Designing a minibinder against dTDP-4-dehydrorhamnose 3,5-epimerase

The target is dTDP-4-dehydrorhamnose 3,5-epimerase, a bacterial enzyme of the pathway that makes the sugar rhamnose. The site is formed mostly by loops, with aromatic, small and charged residues side by side.

Target sequence: MKGREERSIAGVYSLDLQVFGDDRGRFSEMFRNEWFPERDWGKVQVNRSHSSATILRGLHYHHRQADYWHPLSGTIRVGLYDLRRQSPTYGTGEAFDISGEDFTGLFIPPGVAHGFYSVTDLTLIYVVDSYYDGADELGVAWDDPALGLDWAIPAGTEPILSERDATNPPLAQLDEEDLP

Starting binder, 71 residues: RRNRSGLRVFDSYEELEEYAKANYEVMADQADLEDEENKENALEMFKEVIEDHVDEEDQEKLLEIFEEFLQ

Folding the sequences together gives this model.
């Protein structure tokens, strides 16, 4: 990889990937454990998902799991919010676009709420540092004004969410036991 | 809660039910669990979840509770 930059939320990194190629095609490594020297990845699980355009998923957060996102094709609008009460960036919200054509990755540590809006049809790779555990996936309302997220959803477009994601609690109503 | 080996442990039936329910809800978020094939896949996924994360003593009871949510 060419380098990584910490975003406005502490411990969230954007990764610029190396792309090798010629007239026959391109090659890029998407993930290596050593790109994250502060993490012991332990058991790694790699997930692939596909979303139609105008889908919104999140916001989700974990007590234990870190996420590494790599769009393979399409564009997402990412939404992040730092729920970690001991973080120097606690209470920071951020939204931005990532495209598969950029060959970038996004690292999200435990306790940072995360989600996306699919600007286009999307294929996304998730690399996580633990095997699936649904009890380590909590939620906060994607559209809570207190988060300060600009999803940039065009006027007249309604995002499509699951019932669960549409009914997540607002920030002020999160149980103390569920906070990072 | 987790034991010294890092596996989840439970002090009551209510805690077991909450854990099974949390996993059921996340799986129902990803797939229509009225579909029989999706029910079978969700059950196999939950077997893997409890094998990976839960102390052996509680696994059979959690599986029984999860099966009730699928009905």
């Amino acid at each position: 990889m060419k380098g990584r930059e910490e975003r406005s939320i502490a411990g969230v990194y954007s990764l610029d990937l190396q792309v090798f190629g010629d007239d026959r095609g391109r090659f890029s490594e998407m993930f290596r454990n050593e790109w994250f020297p502060e993490r012991d990845w332990g058991k790694v699980q790699v997930n692939r998902s596909h979303s139609s355009a105008t889908i919104l998923r999140g916001l989700h957060y974990h007590h234990r799991q870190a996420d590494y996102w790599h769009p393979l094709s399409g564009t997402i609008r990412v939404g992040l919010y730092d729920l970690r009460r001991q973080s120097p960036t606690y209470g920071t919200g951020e939204a931005f676009d990532i495209s598969g054509e950029d060959f970038t990755g996004l690292f999200i540590p435990p306790g940072v709420a995360h989600g996306f809006y699919s600007v286009t049809d999307l294929t996304l790779i998730y690399v996580v540092d633990s095997y699936y555990d649904g009890a380590d996936e909590l939620g906060v309302a994607w559209d809570d004004p207190a988060l300060g997220l600009d999803w940039a959803i065009p006027a007249g477009t309604e995002p499509i969410l699951s019932e669960r994601d549409a009914t997540n609690p607002p920030l002020a109503q999160l149980d103390e036991e569920d906070l990072p | 809660r987790r034991n010294r080996s890092g596996l989840r442990v439970f002090d009551s039936y209510e805690e077991l039910e909450e854990y099974a329910k949390a996993n059921y809800e996340v799986m129902a978020d990803q797939a229509d669990l009225e579909d029989e094939e999706n029910k079978e896949n969700a059950l196999e996924m939950f077997k893997e979840v409890i094998e990976d994360h839960v102390d052996e003593e509680d696994q059979e009871k959690l599986l029984e509770i999860f099966e009730e949510f699928l009905q």

The binder's first two helices and its N-terminal loop meet the target loop Tyr131, Tyr132, Asp133, Gly134 and Ala135, with further contacts around target Arg64 and Arg164. Each step mutates the working design, the best binder so far, and is compared with it. Every structure here, and every gain, loss or tie, is a computational estimate rather than a measurement.

1. How should a variant with Arg8Lys, Asn23His, Glu25Tyr and Asp29Gln rank against the working design? Binder Arg8 forms a salt bridge with target Asp133, and Asn23 hydrogen-bonds to the backbone of target Gly134. Glu25 grazes target Arg164, while Asp29 rests against that arginine and hydrogen-bonds to target Ser162. Predicted binding ranks far below the reference. The variant has no reliable placement on the target, so its contacts cannot be read. Disturbing several polar contacts at once may be the cause.

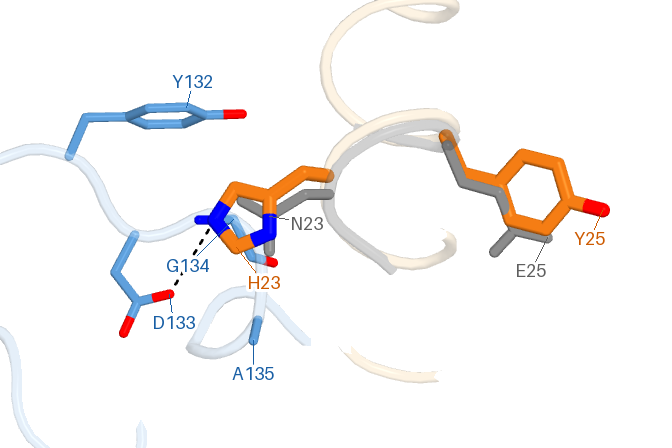
Asn23His and Glu25Tyr near target Tyr132 to Ala135, with old side chains gray, new ones orange and target residues blue. The close-ups each come from a single predicted structure, whose polar contacts are dashed; only those that persist from model to model count as bonds in the text.

2. What is the net effect of Arg8Tyr, Asp29Lys and Val49Leu? Binder Arg8 pairs with target Asp133, Asp29 lies against target Arg164, and Val49, in the second helix, leans on target Tyr132. The prediction is a large net loss in binding, with no trustworthy pose. Tyrosine cannot make a salt bridge, and lysine would bring a positive charge beside the target's arginine; either could contribute.

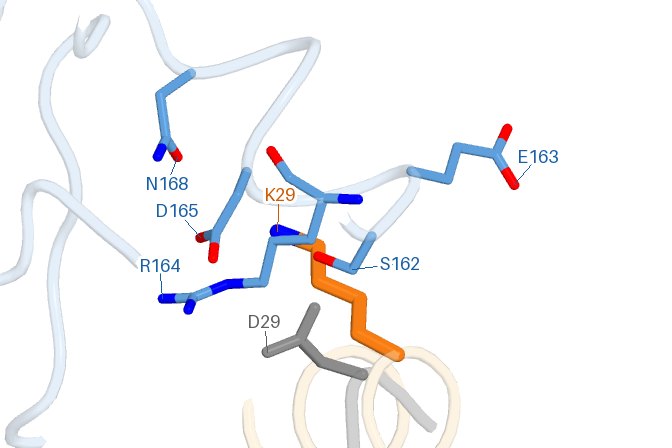
Asp29Lys near target Ser162, Arg164 and Asp165, with the variant laid onto the earlier design's pose.

3. What happens to binding with Val26Gly, Met27Leu and Asp52Gln? Binder Val26 sits against target Tyr132, Gly134 and Glu137, Met27 against target Tyr132, and Asp52 against target Tyr131. Predicted binding is roughly unchanged, and the mutations are not kept. Leu27 and Gln52 preserve the tyrosine contacts, while Gly26 only brushes target Tyr132 and Arg164. Valine's packing seems dispensable, unless the other changes make up for it.

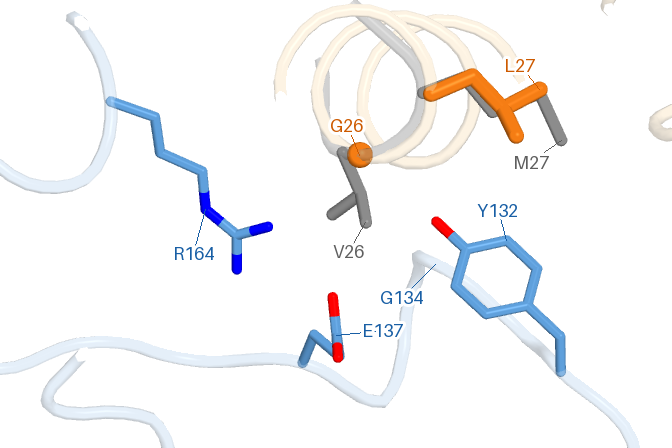
Val26Gly and Met27Leu near target Tyr132, Gly134, Glu137 and Arg164.

4. Is a variant with Tyr19Trp and Glu25Trp predicted to bind more strongly? Binder Tyr19 hydrogen-bonds to target Asp133 and lies against it and Ala135, whereas Glu25 hardly reaches target Arg164. No, it appears to bind far more weakly, and its position is uncertain. Tryptophan lacks tyrosine's hydroxyl, and the added bulk may be hard to accommodate.

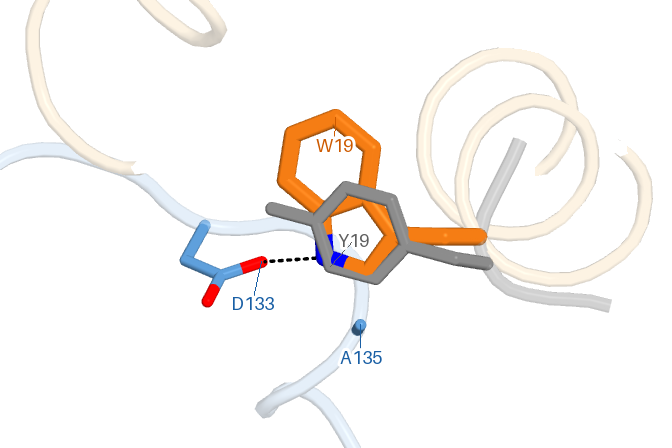
Tyr19Trp beside target Asp133 and Ala135.

5. Do Ala22Lys and His53Leu disrupt association with the target? Binder Ala22 touches target Ala135. His53 hydrogen-bonds to the backbone of target Tyr131 and Tyr132 and rests on Asp133. Yes, association is predicted to weaken, and no dependable pose emerges. Leucine's side chain cannot hydrogen-bond, and lysine may be too long for the alanine's place.

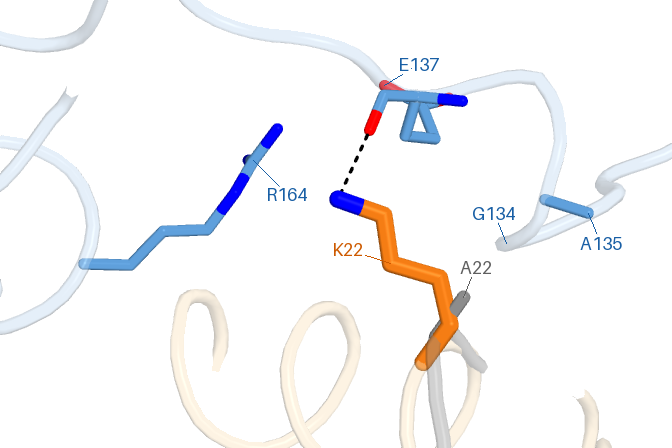
Ala22Lys near target Gly134, Ala135, Glu137 and Arg164.

6. Where does a variant with Arg2Thr and Asp29Thr rank? Binder Arg2 forms a salt bridge with target Asp133 but also lies against the like-charged target Arg64. Asp29 bonds to target Ser162, close to the like-charged Asp165. Predicted binding falls far below the reference, with no convincing placement. Relieving those repulsions may not repay the lost contacts, and threonine's branched side chain may sit poorly in the helix at 29.

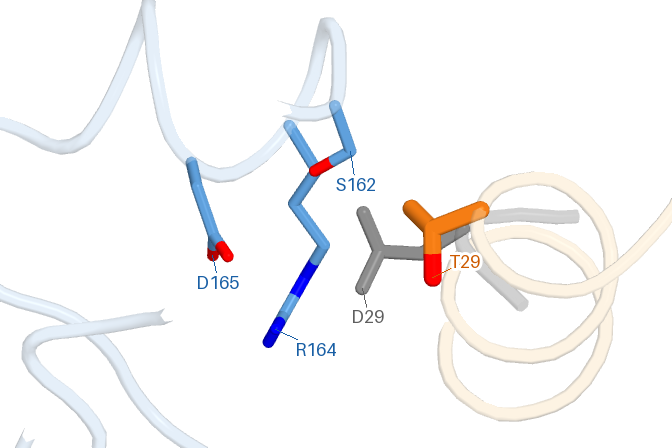
Asp29Thr near target Ser162, Arg164 and Asp165.

7. What is the net effect of Arg8Asp and Tyr19Phe? Both original binder residues engage target Asp133, the arginine by charge and the tyrosine by a hydrogen bond. A large net loss in binding is predicted, and the complex cannot be modelled with confidence. Reversing one charge and removing the hydroxyl probably leaves the target's carboxylate short of partners.

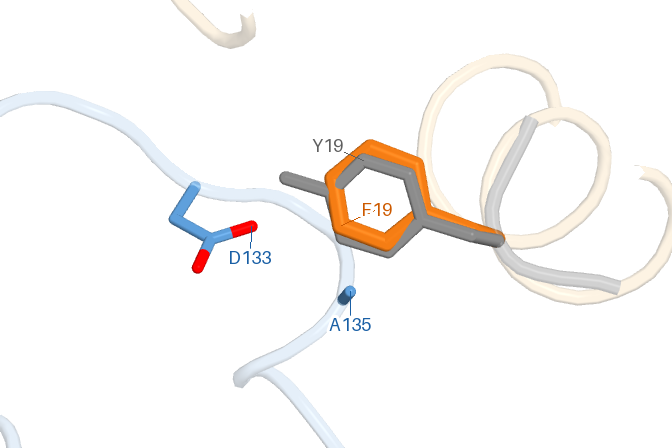
Tyr19Phe beside target Asp133 and Ala135.

8. What happens with Arg2Asn, Arg8Lys, Asn23Asp and Asp29His? The binder's arginines pair with target Asp133, Asn23 bonds to the backbone of target Gly134, and Asp29 bonds to target Ser162. Predicted binding gets much weaker, and the pose is unresolved. One plausible cause is that the binder loses a positive charge and gains a negative one near the acidic target loop.

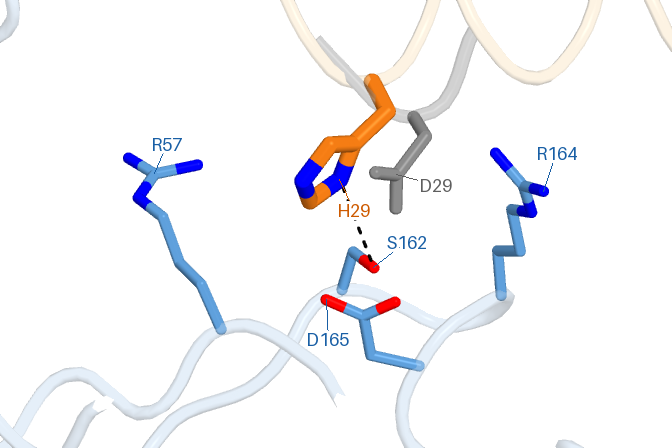
Asp29His near target Arg57, Ser162, Arg164 and Asp165.

9. Should Gln30Phe with His53Leu bind more strongly? Binder Gln30 just brushes target Tyr132, and His53 bonds to the backbone of target Tyr131 and Tyr132. No, predicted binding is weaker, without a reliable pose. His53Leu also appears in step 5, which casts suspicion on the lost backbone bonds, although neither step tests it alone.

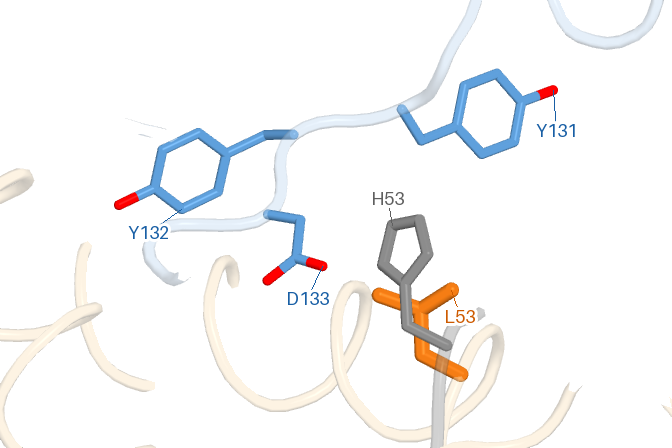
His53Leu beside target Tyr131, Tyr132 and Asp133.

10. Do Arg8Lys, Val49Glu and Asp52Asn disrupt association? Binder Arg8 pairs with target Asp133, while Val49 and Asp52 rest on target Tyr132 and Tyr131, respectively. Yes, the predicted disruption is severe, and no placement can be trusted. Glutamate would add negative charge near target Asp133, and lysine may not reproduce arginine's reach and geometry.

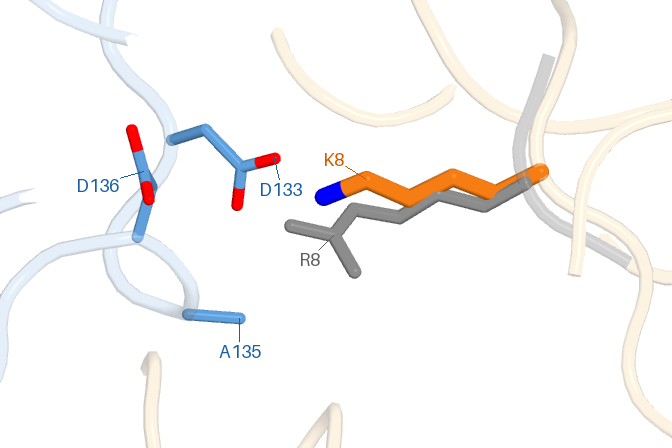
Arg8Lys near target Asp133, Ala135 and Asp136, with the variant laid onto the earlier design's pose.

11. How should Arg8Pro with Asn23Gly be ranked? Binder Arg8 supplies a salt bridge to target Asp133, and Asn23 a hydrogen bond to the backbone of target Gly134. Predicted binding is far below the reference, and the binder's position is unclear. Neither replacement can make the old side-chain bond, and glycine may also loosen the first helix.

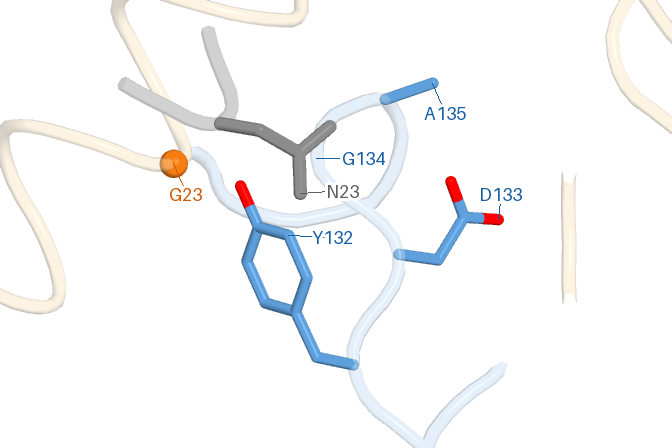
Asn23Gly near target Tyr132, Asp133, Gly134 and Ala135.

12. What is the net effect of Tyr19His, Asn23Leu, Val26His and Met27Ile? These binder positions line one face of the first helix: Tyr19 bonds to target Asp133, Asn23 and Val26 meet target Gly134, and Met27 meets target Tyr132. The computed result is a large net loss in binding, with no credible pose. Reshaping so much of this face probably spoils its fit to the loop.

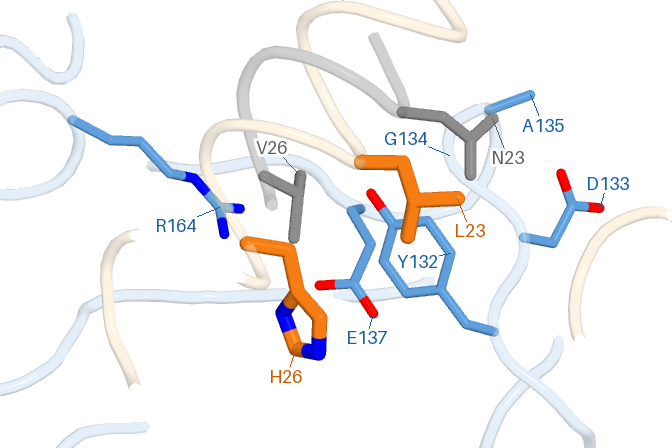
Val26His and Asn23Leu near target Tyr132 to Ala135, Glu137 and Arg164.

13. What happens to binding with Val26Thr and Asp29Ser? Binder Val26 lies against target Tyr132, Gly134 and Glu137. Asp29 bonds to target Ser162 and touches Arg164, with Asp165 nearby. Predicted binding improves greatly, and this becomes the working design. Thr26 hydrogen-bonds to the backbone of target Gly134, and both new residues hydrogen-bond to target Arg164. Binder Gln30 also gains a bond to target Tyr132, and Val49 now touches target Asp133. Threonine likely suits this polar spot by adding a hydroxyl to a valine-like shape, while serine removes the repulsion from target Asp165. Their separate shares are unknown.

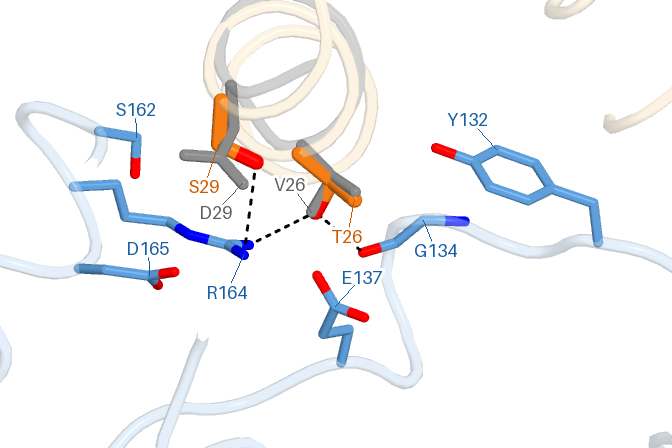
Val26Thr and Asp29Ser near target Gly134, Glu137, Ser162, Arg164 and Asp165.

14. Is a variant with Gln30Asp, Met45Leu and Val49Thr predicted to bind more strongly? Binder Gln30 hydrogen-bonds to target Tyr132, Met45 rests on that tyrosine, and Val49 touches both it and target Asp133. Yes, it appears to bind more strongly, and all three mutations are carried forward. Asp30 forms a salt bridge with target Arg57, Leu45 keeps the tyrosine contact, and Thr49 bonds to the backbone of target Tyr132. The new polar pairings plausibly account for the gain.

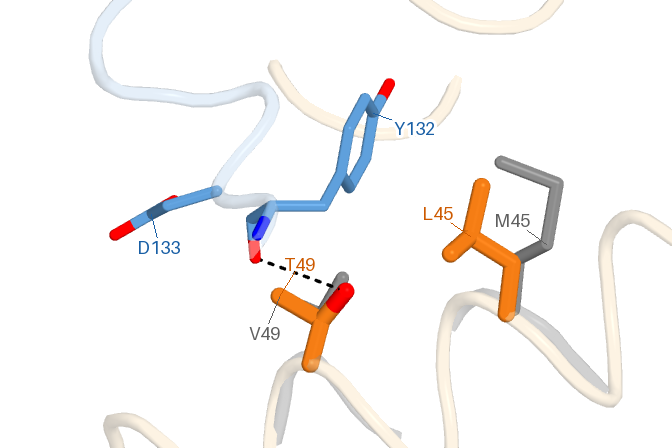
Val49Thr and Met45Leu beside target Tyr132 and Asp133.

15. Do Arg2Gly, Asn23Gln and Thr49Val disrupt association? Binder Arg2 now lies against target Arg64 without its earlier salt bridge. Asn23 and Thr49 bond to the backbone of target Gly134 and Tyr132, respectively. Yes, association is predicted to weaken sharply. Gly2 makes no lasting contact, and Val49 touches the tyrosine without the hydrogen bond. Gln23 keeps its backbone bond and also bonds to target Asp133, but binder Tyr19 loses its hold on that aspartate and Met27 leaves target Tyr132. The longer glutamine may displace a better partner.

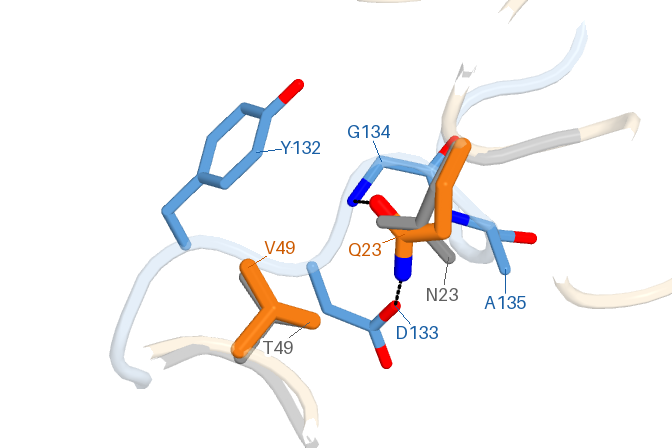
Asn23Gln and Thr49Val near target Tyr132 to Ala135.

16. Where does a variant with Arg2His, Ala22Arg and Asp52Ser rank? These binder residues touch target Arg64, Ala135 and Tyr131, respectively. Predicted binding ranks far below the reference. His2 gains a hydrogen bond to target Arg64, and Arg22 a salt bridge with target Asp178. However, Ser52 only grazes target Lys43 and Tyr131, and binder Ser29 loses its bond to target Arg164. The new, probably exposed pairings seem not to offset those losses.

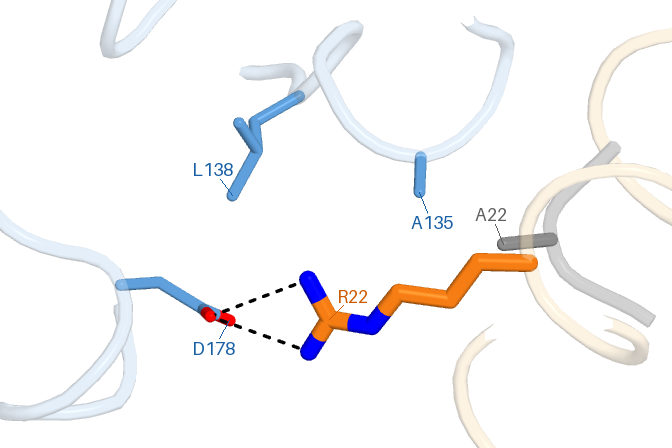
Ala22Arg near target Ala135, Leu138 and Asp178.

17. What is the net effect of Asp11Lys, Glu51Lys, Gln59Arg and Lys61Glu? Binder position 11 is in a loop, 51 in the second helix, and 59 and 61 in the third; none is in steady contact with the target. A net gain in binding is predicted, and all four join the working design. The new residues also stay off the target, so contacts do not explain the result. A less negative binder may suit the acidic site, or the fold may be steadier.

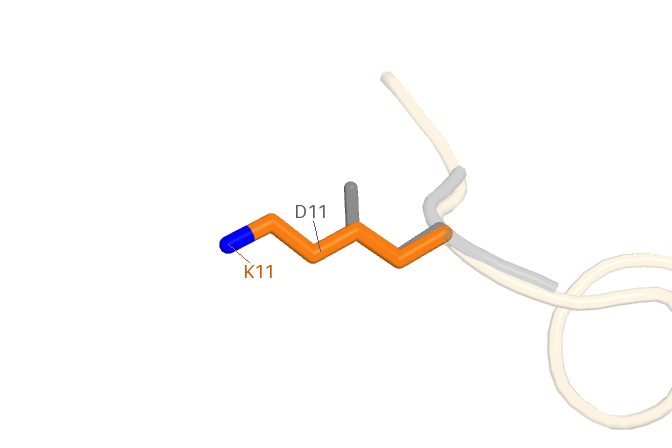
Asp11Lys, with no target residue close enough to be drawn.

18. What happens with Ala22Met, Asn23Glu and Leu45Gln? Binder Ala22 touches target Ala135, Asn23 bonds to the backbone of target Gly134, and Leu45 rests on target Tyr132. Predicted binding gets much weaker. Met22 and Gln45 keep the old contacts, and Glu23 bonds to the backbone of target Gly134 and Ala135 but brings its charge close to Asp133. Binder Tyr19 loses target Asp133, and Thr49 loses its backbone bond. As in step 15, a longer residue at 23 may unsettle the surrounding network.

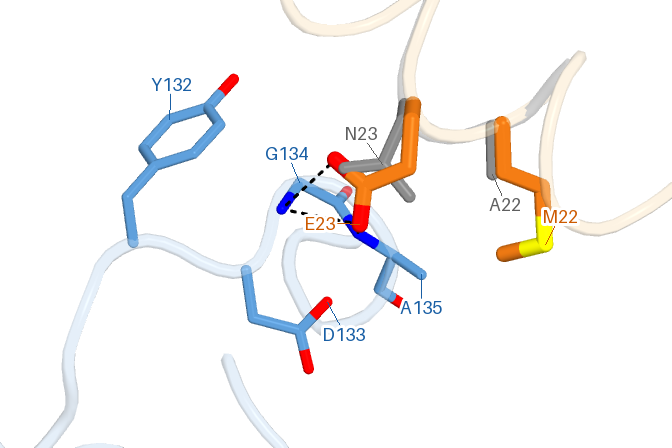
Asn23Glu and Ala22Met near target Tyr132 to Ala135.

The best design is the one from step 17, which also carries the mutations of steps 13 and 14. It is predicted to bind far better than the start, with a confidently modelled interface, although Thr26 and Ser29 no longer show their hydrogen bonds to target Arg164.

Final binder: RRNRSGLRVFKSYEELEEYAKANYETMASDADLEDEENKENALELFKETIKDHVDEEDREELLEIFEEFLQ

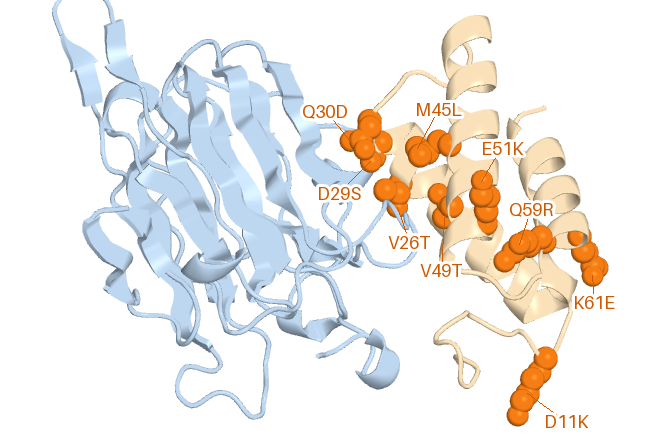
The whole final complex, with the target pale blue, the binder pale orange and side chains that differ from the start as orange spheres.

What does this target want? Since mutations always came in groups, the case for each position is an inference. The predictions favor a binder that satisfies the polar groups of the target loop from Tyr131 to Ala135. Binder Arg8 and Tyr19 give target Asp133 a positive charge and a hydroxyl, while Asn23, Thr26, Thr49 and His53 offer compact hydrogen-bonding side chains to the loop's backbone. Around this core, the predictions favor methionine or leucine at binder positions 27 and 45 against target Tyr132, aspartate or glutamine at 52 against target Tyr131, serine at 29 beside target Arg164, and aspartate at 30 facing target Arg57.

They argue against replacing binder Arg2, Arg8, Tyr19, Asn23 or His53, enlarging Ala22, putting anything bigger than serine at 29, or adding negative charge near target Asp133. A new bond appears to be worth having only when the existing network survives it.